# Minibinder design against Ycf21 from Cyanophora paradoxa

The binder covered a surface of Ycf21, an uncharacterized protein from Cyanophora paradoxa, where strands meet helical segments. The site combined exposed backbone, aromatic and aliphatic side chains, and scattered charges.

Target sequence: MTNFQLISDNLKEEKIEFEILWIGQSELFYKGIESTLIDKYWQFLLLNDGSLTKQLQLLKNKKIKRKLLEESPINFTTSFISYLTQPIKIPIIQRNIFLYSNEVEPLIYATSWWSENTINSFFLDKEQPIWSNLAQLKIEFYRDLRKILLINSKSLEKQFNKKGPFWSRYYLIWYNNFPITIIFEIFSPIIKV

Starting design, an 80-residue helical minibinder: SLVDEIMEKAKEQKNFSPEATKELLDLLEELKNAKSPEEQLEIIRQLKEKVRSADAPSDSKNLILFFIAEKEQEVRIAMQ

The two are predicted to dock like this:
Amino acid sequence: MTNFQLISDNLKEEKIEFEILWIGQSELFYKGIESTLIDKYWQFLLLNDGSLTKQLQLLKNKKIKRKLLEESPINFTTSFISYLTQPIKIPIIQRNIFLYSNEVEPLIYATSWWSENTINSFFLDKEQPIWSNLAQLKIEFYRDLRKILLINSKSLEKQFNKKGPFWSRYYLIWYNNFPITIIFEIFSPIIKV
Amino acid sequence: SLVDEIMEKAKEQKNFSPEATKELLDLLEELKNAKSPEEQLEIIRQLKEKVRSADAPSDSKNLILFFIAEKEQEVRIAMQ
């Protein structure tokens, strides 16, 4: 029995709630206007449009694994999630995952929202990250980074075993001028070390 | 305006108490009438505090905080 299997077995399906502390627009960072709140390490990590999984593997020198926590229809419209998911055609499927190292070290909590009609077209292997699935399809897509956020979450403090606040971001993926998903990612502070 | 949008969103939130809604609308009116960026930022600080302390679901508060943050960035850009 490995540490990987132990952490995988211990990651629980809990409702993750958070409170937004601060929001920045990605465009203002690219223009050099907004940089005083976030150091250059986090700017580089949050604002690039490369593969998060590959970046984490380089930073940690460890293989990054994924655990699917939940994949389900959204059963109610809330004010914030309804606003975020407005570009996505109903009915909407929510996917919650953790990314973690081979050891007991959760790194990212991520939520993605998909139209039910399109999710199966882009998820050939639901056990793989979306980026791996998109690469297998050999399609071109546009990553539309919208916001960088700083959040508080007591539930994530428990899951990450780290005190907040947490850096996060969200972006859209466009294919053939249609938004196919919105992805919200919340980062453990352990990534910087 | 972003302030008018925040007022509209605050009125639409059924999960805030009438007292909390009135406090938010009063501060938003002060923000609309503020003359300096420094005054605007102080009122924004108070708005965030009121929204965060409200007895409401996180998702409802996050929507309001989202638009307040947009206004804050507008003010900070204008100061540069």
């Amino acid at each position: 029995m490995t540490n990987f299997q132990l952490i995988s077995d211990n990651l629980k399906e809990e409702k993750i709630e958070f409170e937004i502390l601060w929001i920045g627009q990605s465009e203002l960072f690219y223009k050099g206007i907004e940089s005083t709140l976030i150091d250059k390490y986090w700017q580089f990590l949050l604002l690039n449009d490369g593969s998060l999984t590959k970046q984490l593997q380089l930073l940690k020198n460890k293989k990054i694994k994924r655990k699917l926590l939940e994949e389900s229809p959204i059963n109610f419209t809330t004010s914030f999630i309804s606003y975020l998911t407005q570009p996505i055609k109903i009915p909407i499927i929510q996917r919650n995952i953790f990314l973690y190292s081979n050891e007991v070290e959760p790194l990212i909590y991520a939520t993605s929202w998909w139209s039910e009609n399109t999710i199966n077209s882009f998820f050939l292997d639901k056990e793989q990250p979306i980026w791996s699935n998109l690469a297998q399809l050999k399609i071109e897509f546009y990553r539309d980074l919208r916001k960088i956020l700083l959040i508080n979450s007591k539930s994530l403090e428990k899951q990450f075993n780290k005190k907040g606040p947490f850096w996060s971001r969200y972006y859209l993926i466009w294919y053939n001028n249609f938004p196919i998903t919105i992805i919200f990612e919340i980062f453990s502070p352990i990534i910087k070390v | 305006s972003l302030v008018d949008e925040i007022m509209e969103k605050a009125k639409e939130q059924k999960n805030f108490s009438p007292e909390a809604t009135k406090e938010l609308l009063d501060l938003l009116e002060e923000l609309k009438n503020a003359k300096s960026p420094e005054e605007q930022l102080e009122i924004i600080r108070q708005l965030k505090e009121k929204v965060r302390s409200a007895d409401a679901p996180s998702d409802s508060k996050n929507l309001i905080l989202f638009f307040i943050a947009e206004k804050e960035q507008e003010v900070r850009i204008a100061m540069q």

The binder's fourth helix made most of the contacts, lying across the target strand containing I20 and I23 and the target helix containing F80 and Y83. All structures and binding effects described here, however plausible, were computed rather than measured.

## Trial 1: Q73Y

Binder Q73, late in helix 4, hydrogen-bonded to the backbone of target I23. With tyrosine, predicted binding was stronger, and this design became the running best. The ring lay against target Q25, E27 and L28, probably burying enough surface to outweigh the lost bond.

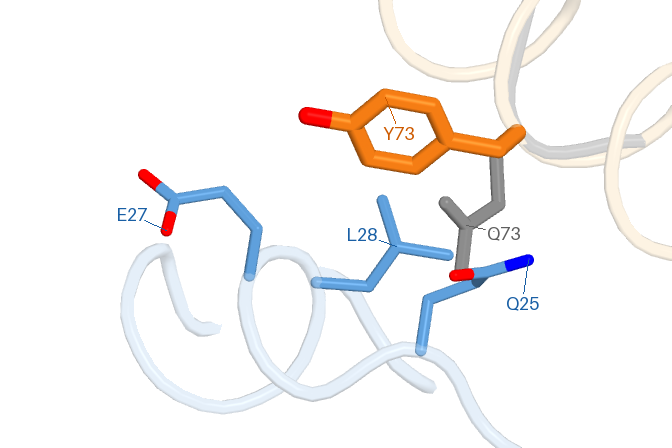
Q73Y beside target Q25, E27 and L28, with the old binder overlaid on the new pose, the old side chain gray, the new orange and target residues blue. Throughout, dashed lines are the polar contacts of just the one model drawn; a bond that most other predictions lack is treated as absent in the text.

## Trial 2: E70Y

Binder E70, one turn earlier, formed a salt bridge with target K147. The mutation made predicted binding much weaker and was dropped. Tyrosine still touched K147 but could not pair with its charge, the likely cost.

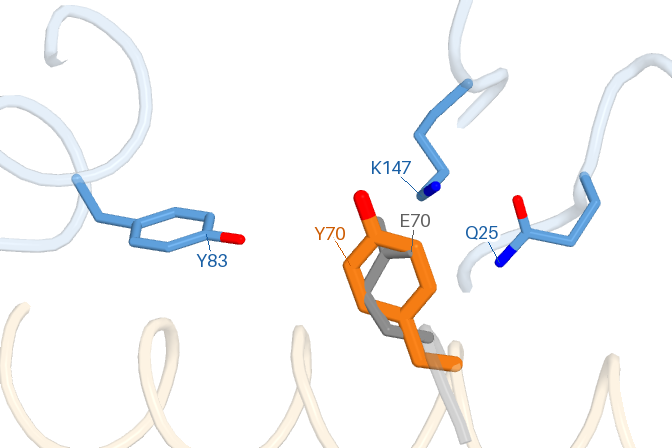
E70Y with target Q25, Y83 and K147.

## Trial 3: L63V/F66A/F67L

In mid-helix, binder L63 and F67 touched target Y83, while F66 reached across a patch including target I20, F80, L84 and Y170. Predicted binding became stronger, and all three mutations were carried forward. Each smaller residue touched Y83, V63 also met target S79, and binder E70 gained a hydrogen bond to Y83. With so much packing lost at 66, the contacts did not readily explain the gain.

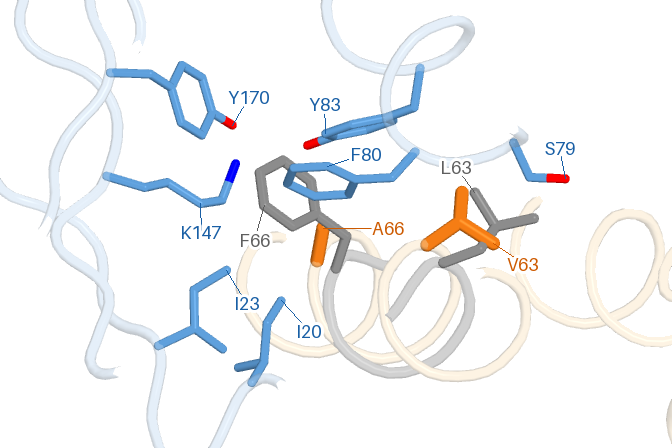
F66A and L63V with target I20, S79, F80, Y83 and Y170.

## Trial 4: R52I/V63W/L65N

Binder R52, in helix 3, grazed target I20 and L21; V63 met target S79 and Y83, and L65 rested on I20. Predicted binding was weaker, leaving the running best unchanged. I52 stayed marginal and W63 kept valine's partners, but N65 only brushed the strand. Losing a hydrophobic contact there may have contributed.

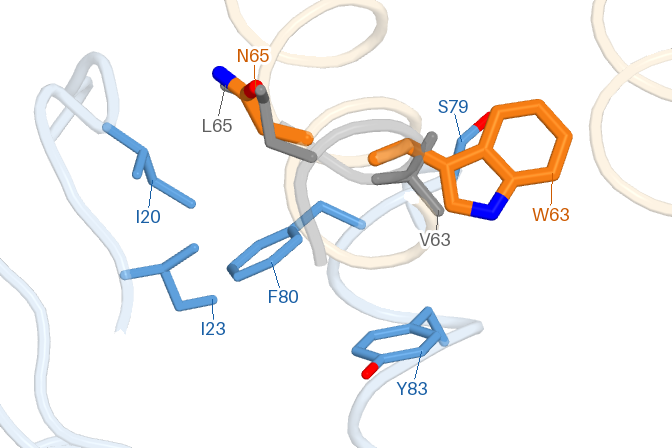
V63W and L65N with target I20, I23, S79 and Y83.

## Trial 5: R52I/D59L/Q80I

Binder D59, early in helix 4, hydrogen-bonded to the backbone of target S79 and F80. Binder R52 was peripheral, and terminal Q80 touched target I33. The set was discarded because predicted binding was far weaker. I52 remained peripheral and I80 still met I33, but L59 lost the hydrogen bonds. That was the likeliest cause, since leucine's side chain cannot accept bonds from backbone amides.

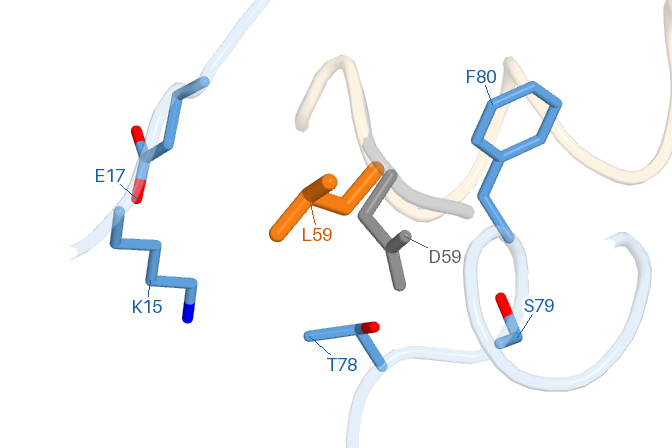
D59L with target T78, S79 and F80.

## Trial 6: L65W/E70S/Y73S

Binder L65 touched target I20, E70 paired with target K147, and Y73 covered target Q25, E27 and L28. Much weaker predicted binding followed, and nothing was kept. The binder could not be placed reliably, so its new contacts were unknown. Removing both the charge and the ring plausibly contributed.

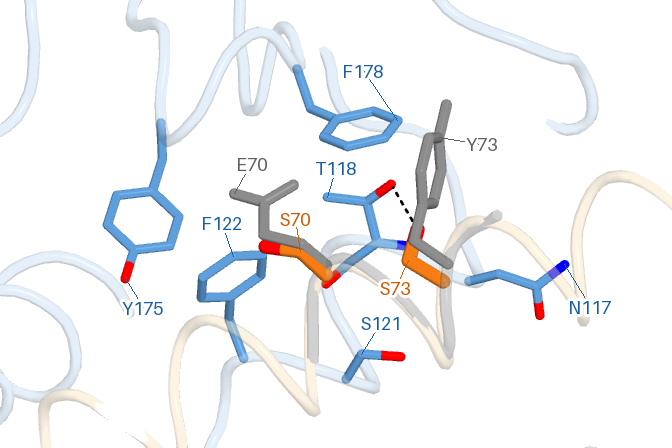
Y73S and E70S with target N117, F122, Y175 and F178, the old binder overlaid on the new pose.

## Trial 7: N62T/V63F/A66F

Binder N62, in helix 4, hydrogen-bonded to the backbone of target F18 and I20, while V63 and A66 touched target Y83. Predicted binding was far weaker than for the running best, which stood. Both new rings found packing partners, including target F80, but T62 made neither backbone bond. Added hydrophobic contact apparently could not compensate.

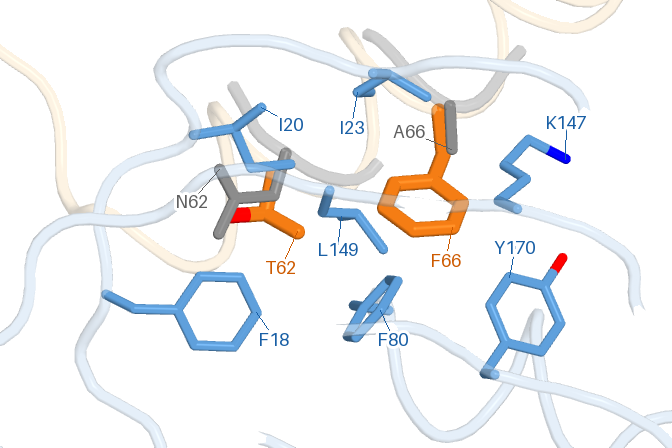
A66F and N62T with target F18, I20, F80 and Y170.

## Trial 8: L67F

Binder L67 leaned on target Y83. Restoring phenylalanine left predicted binding about the same, so leucine stayed. The ring also touched Y83, suggesting that either hydrophobic shape sufficed.

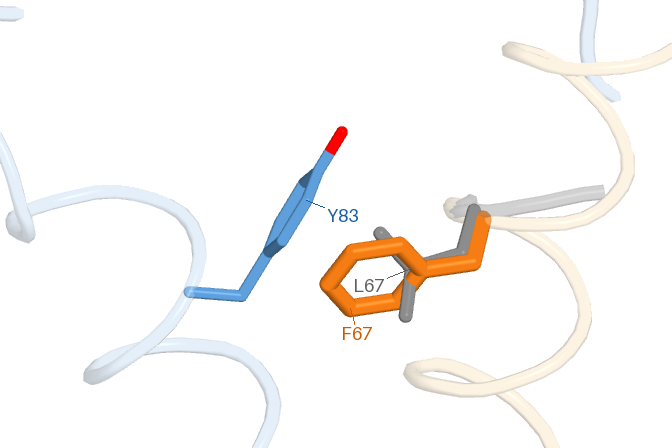
L67F with target Y83.

## Trial 9: A66F/L67F/E70D

Binder A66 and L67 touched target Y83; E70 hydrogen-bonded to it and paired with target K147. Predicted binding was slightly stronger, making this the running best. F66 contacted target F80, L84, K147 and Y170, and F67 stayed on Y83. D70 kept the salt bridge and hydrogen-bonded to target Q25, while binder K9 and E12 reached Y83. Fuller packing with the charge pair intact may have helped, though no single mutation could be credited.

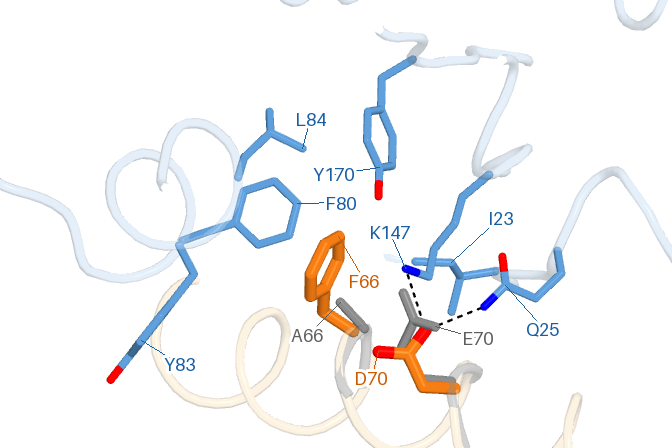
A66F and E70D with target Q25, F80, L84, K147 and Y170.

## Trial 10: Y73F

Binder Y73 lay over target Q25, E27 and L28. Removing its hydroxyl hardly changed predicted binding, and tyrosine was retained. Phenylalanine kept the same partners, implying that the ring mattered more than the hydroxyl.

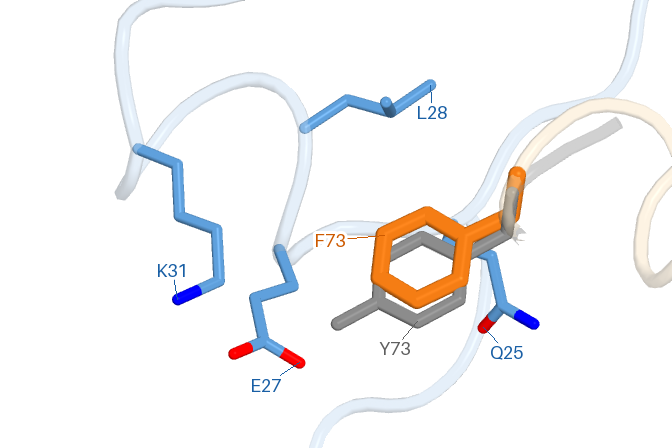
Y73F with target Q25, E27, L28 and K31.

## Trial 11: Y73Q

The same binder ring, resting on target Q25, E27 and L28, reverted to glutamine. Predicted binding weakened, so Y73 stayed. Glutamine touched Q25 and L28 and hydrogen-bonded to E27, while binder N62 lost its bond to target I20. Once more, a polar contact seemed a poor substitute for a broad aromatic face.

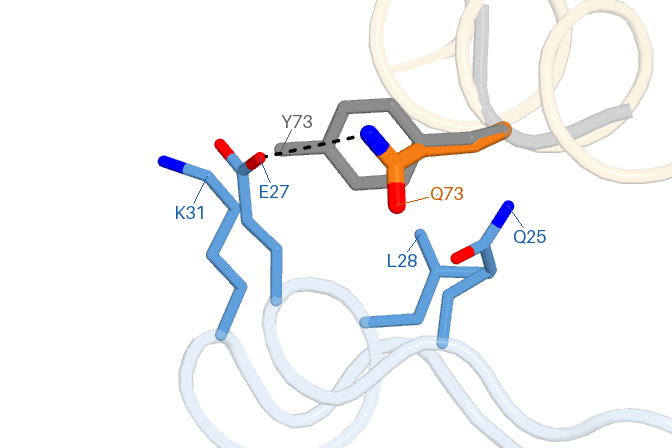
Y73Q with target Q25, E27, L28 and K31.

## Trial 12: K9V/N62Y/V63I

Binder K9, in helix 1, touched target Y83; N62 bonded to the target backbone, and V63 met target S79, F80 and Y83. This combination gave much weaker predicted binding and was dropped. V9 made no lasting contact, and I63 kept valine's partners. Y62 reached target F4 and retained the bond to target F18 but lost that to I20, perhaps fitting poorly in asparagine's place.

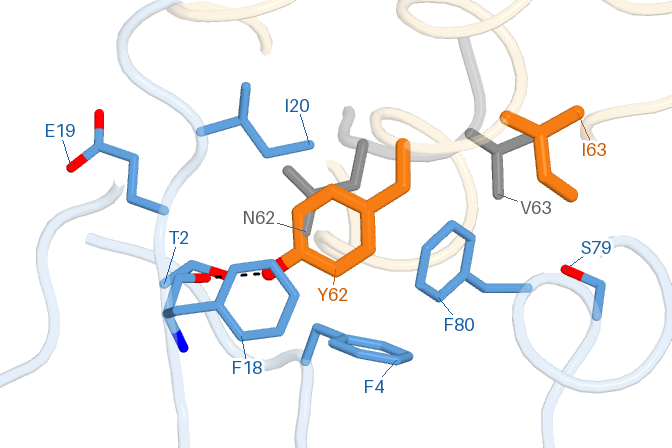
N62Y and V63I with target F4, F18, I20 and F80.

## Trial 13: E29Q/P37Y/S58A

Binder E29 and P37, in helices 2 and 3, had no persistent target contact, and S58 in helix 4 skimmed target F18 and E19. Predicted binding was essentially unchanged, and the mutations were not adopted. A58 settled against E19 while the others stayed off the interface, probably too small a change to matter.

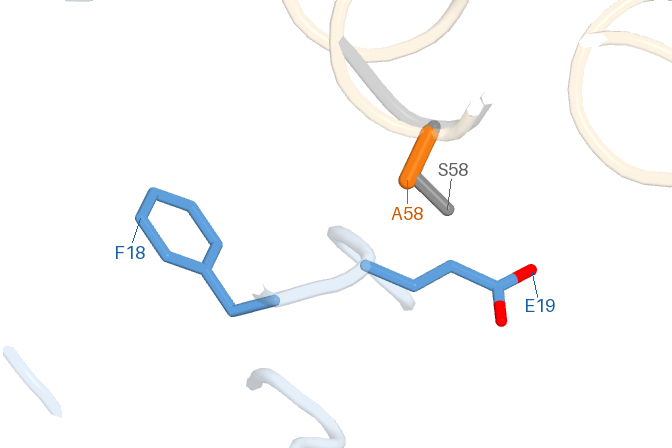
S58A with target F18 and E19.

## Trial 14: N62S/A69Q/Y73H

Binder N62 bonded to the target backbone, A69 touched target I23 and K147, and Y73 covered the patch around target E27. Predicted binding came out far weaker, and the running best held. Q69 hydrogen-bonded to K147 and H73 to E27, but S62 lost both backbone bonds. Serine may have been too short, although the other mutations could share the blame.

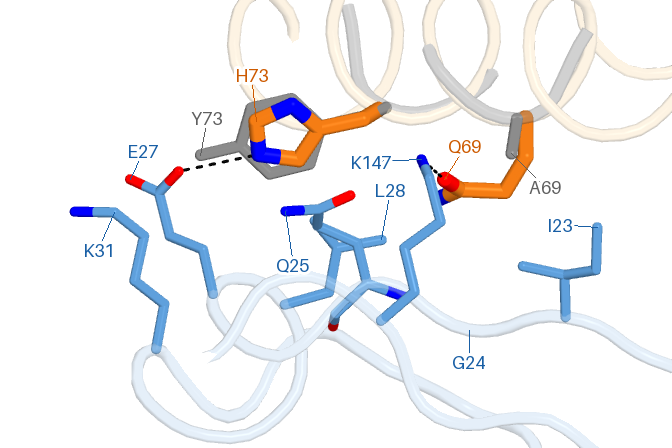
Y73H and A69Q with target I23, Q25, E27 and K147.

## Trial 15: Q46E/N62T/Y73Q

Binder Q46, in helix 3, lay off the interface; N62 bonded to target F18 and I20, and Y73 covered target Q25, E27 and L28. With predicted binding much weaker, the set was rejected. E46 remained uninvolved, Q73 touched only Q25 and L28, and T62 lacked the backbone bonds. The loss exceeded that from Y73Q alone, pointing to N62T as a probable added cost.

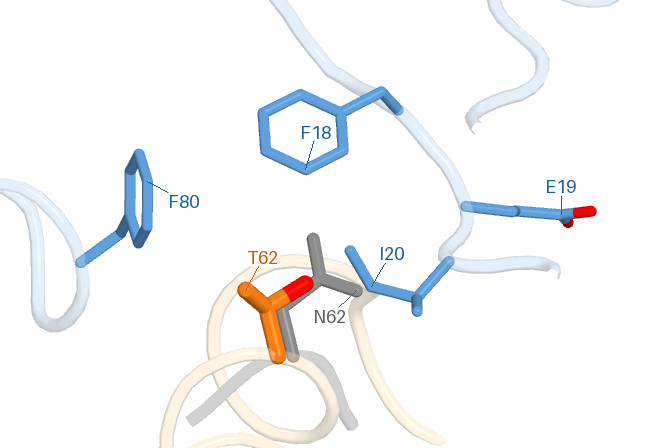
N62T with target F18, I20 and F80.

## Trial 16: F66M

Binder F66 sat against target F80, L84, K147 and Y170. Methionine gave similar predicted binding, so phenylalanine remained. The flexible side chain lost L84 but added target I20 and Y83, apparently an even exchange.

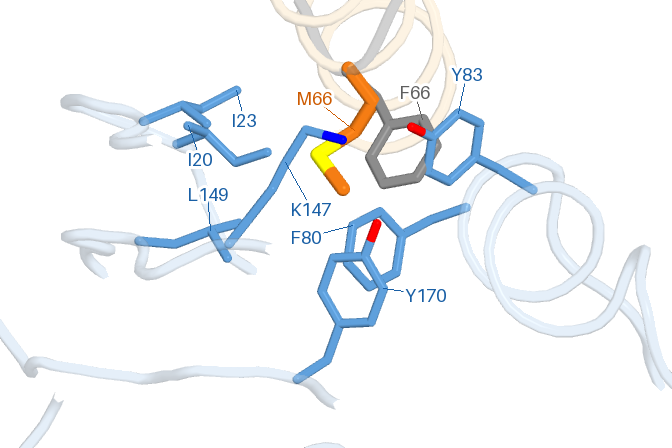
F66M with target I20, F80, Y83, K147 and Y170.

## Final design: L63V/E70D/Q73Y

The overall best came from trial 9, with much stronger predicted binding than the start and a confidently modelled interface. Positions 66 and 67 had returned to their original phenylalanines.

Final sequence: SLVDEIMEKAKEQKNFSPEATKELLDLLEELKNAKSPEEQLEIIRQLKEKVRSADAPSDSKNVILFFIADKEYEVRIAMQ

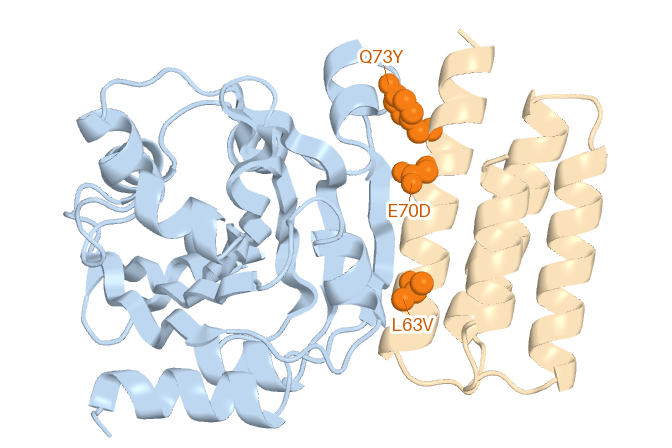
The final complex, with the target pale blue, the binder pale orange and the side chains changed by L63V/E70D/Q73Y as orange spheres.

## What this target wants from a binder

The predictions favored a helix with three polar anchors: aspartate at 59 for the backbone of target S79 and F80, asparagine at 62 for the backbone of target F18 and I20, and an acid at 70 for target K147. Every trial that removed one gave much weaker predicted binding, although 59 and 62 were only changed alongside other positions.

At binder position 73, the predictions favored tyrosine or phenylalanine over target Q25, E27 and L28. The hydrophobic middle, facing target F80 and Y83, was more tolerant, accepting phenylalanine or methionine at 66 and leucine or phenylalanine at 67. Valine at 63 and leucine at 65 belonged to the best design but were never tested alone. The changes to avoid were giving up the ring at 73 and trading a polar anchor for bulk or for a side chain unable to reproduce its bonds.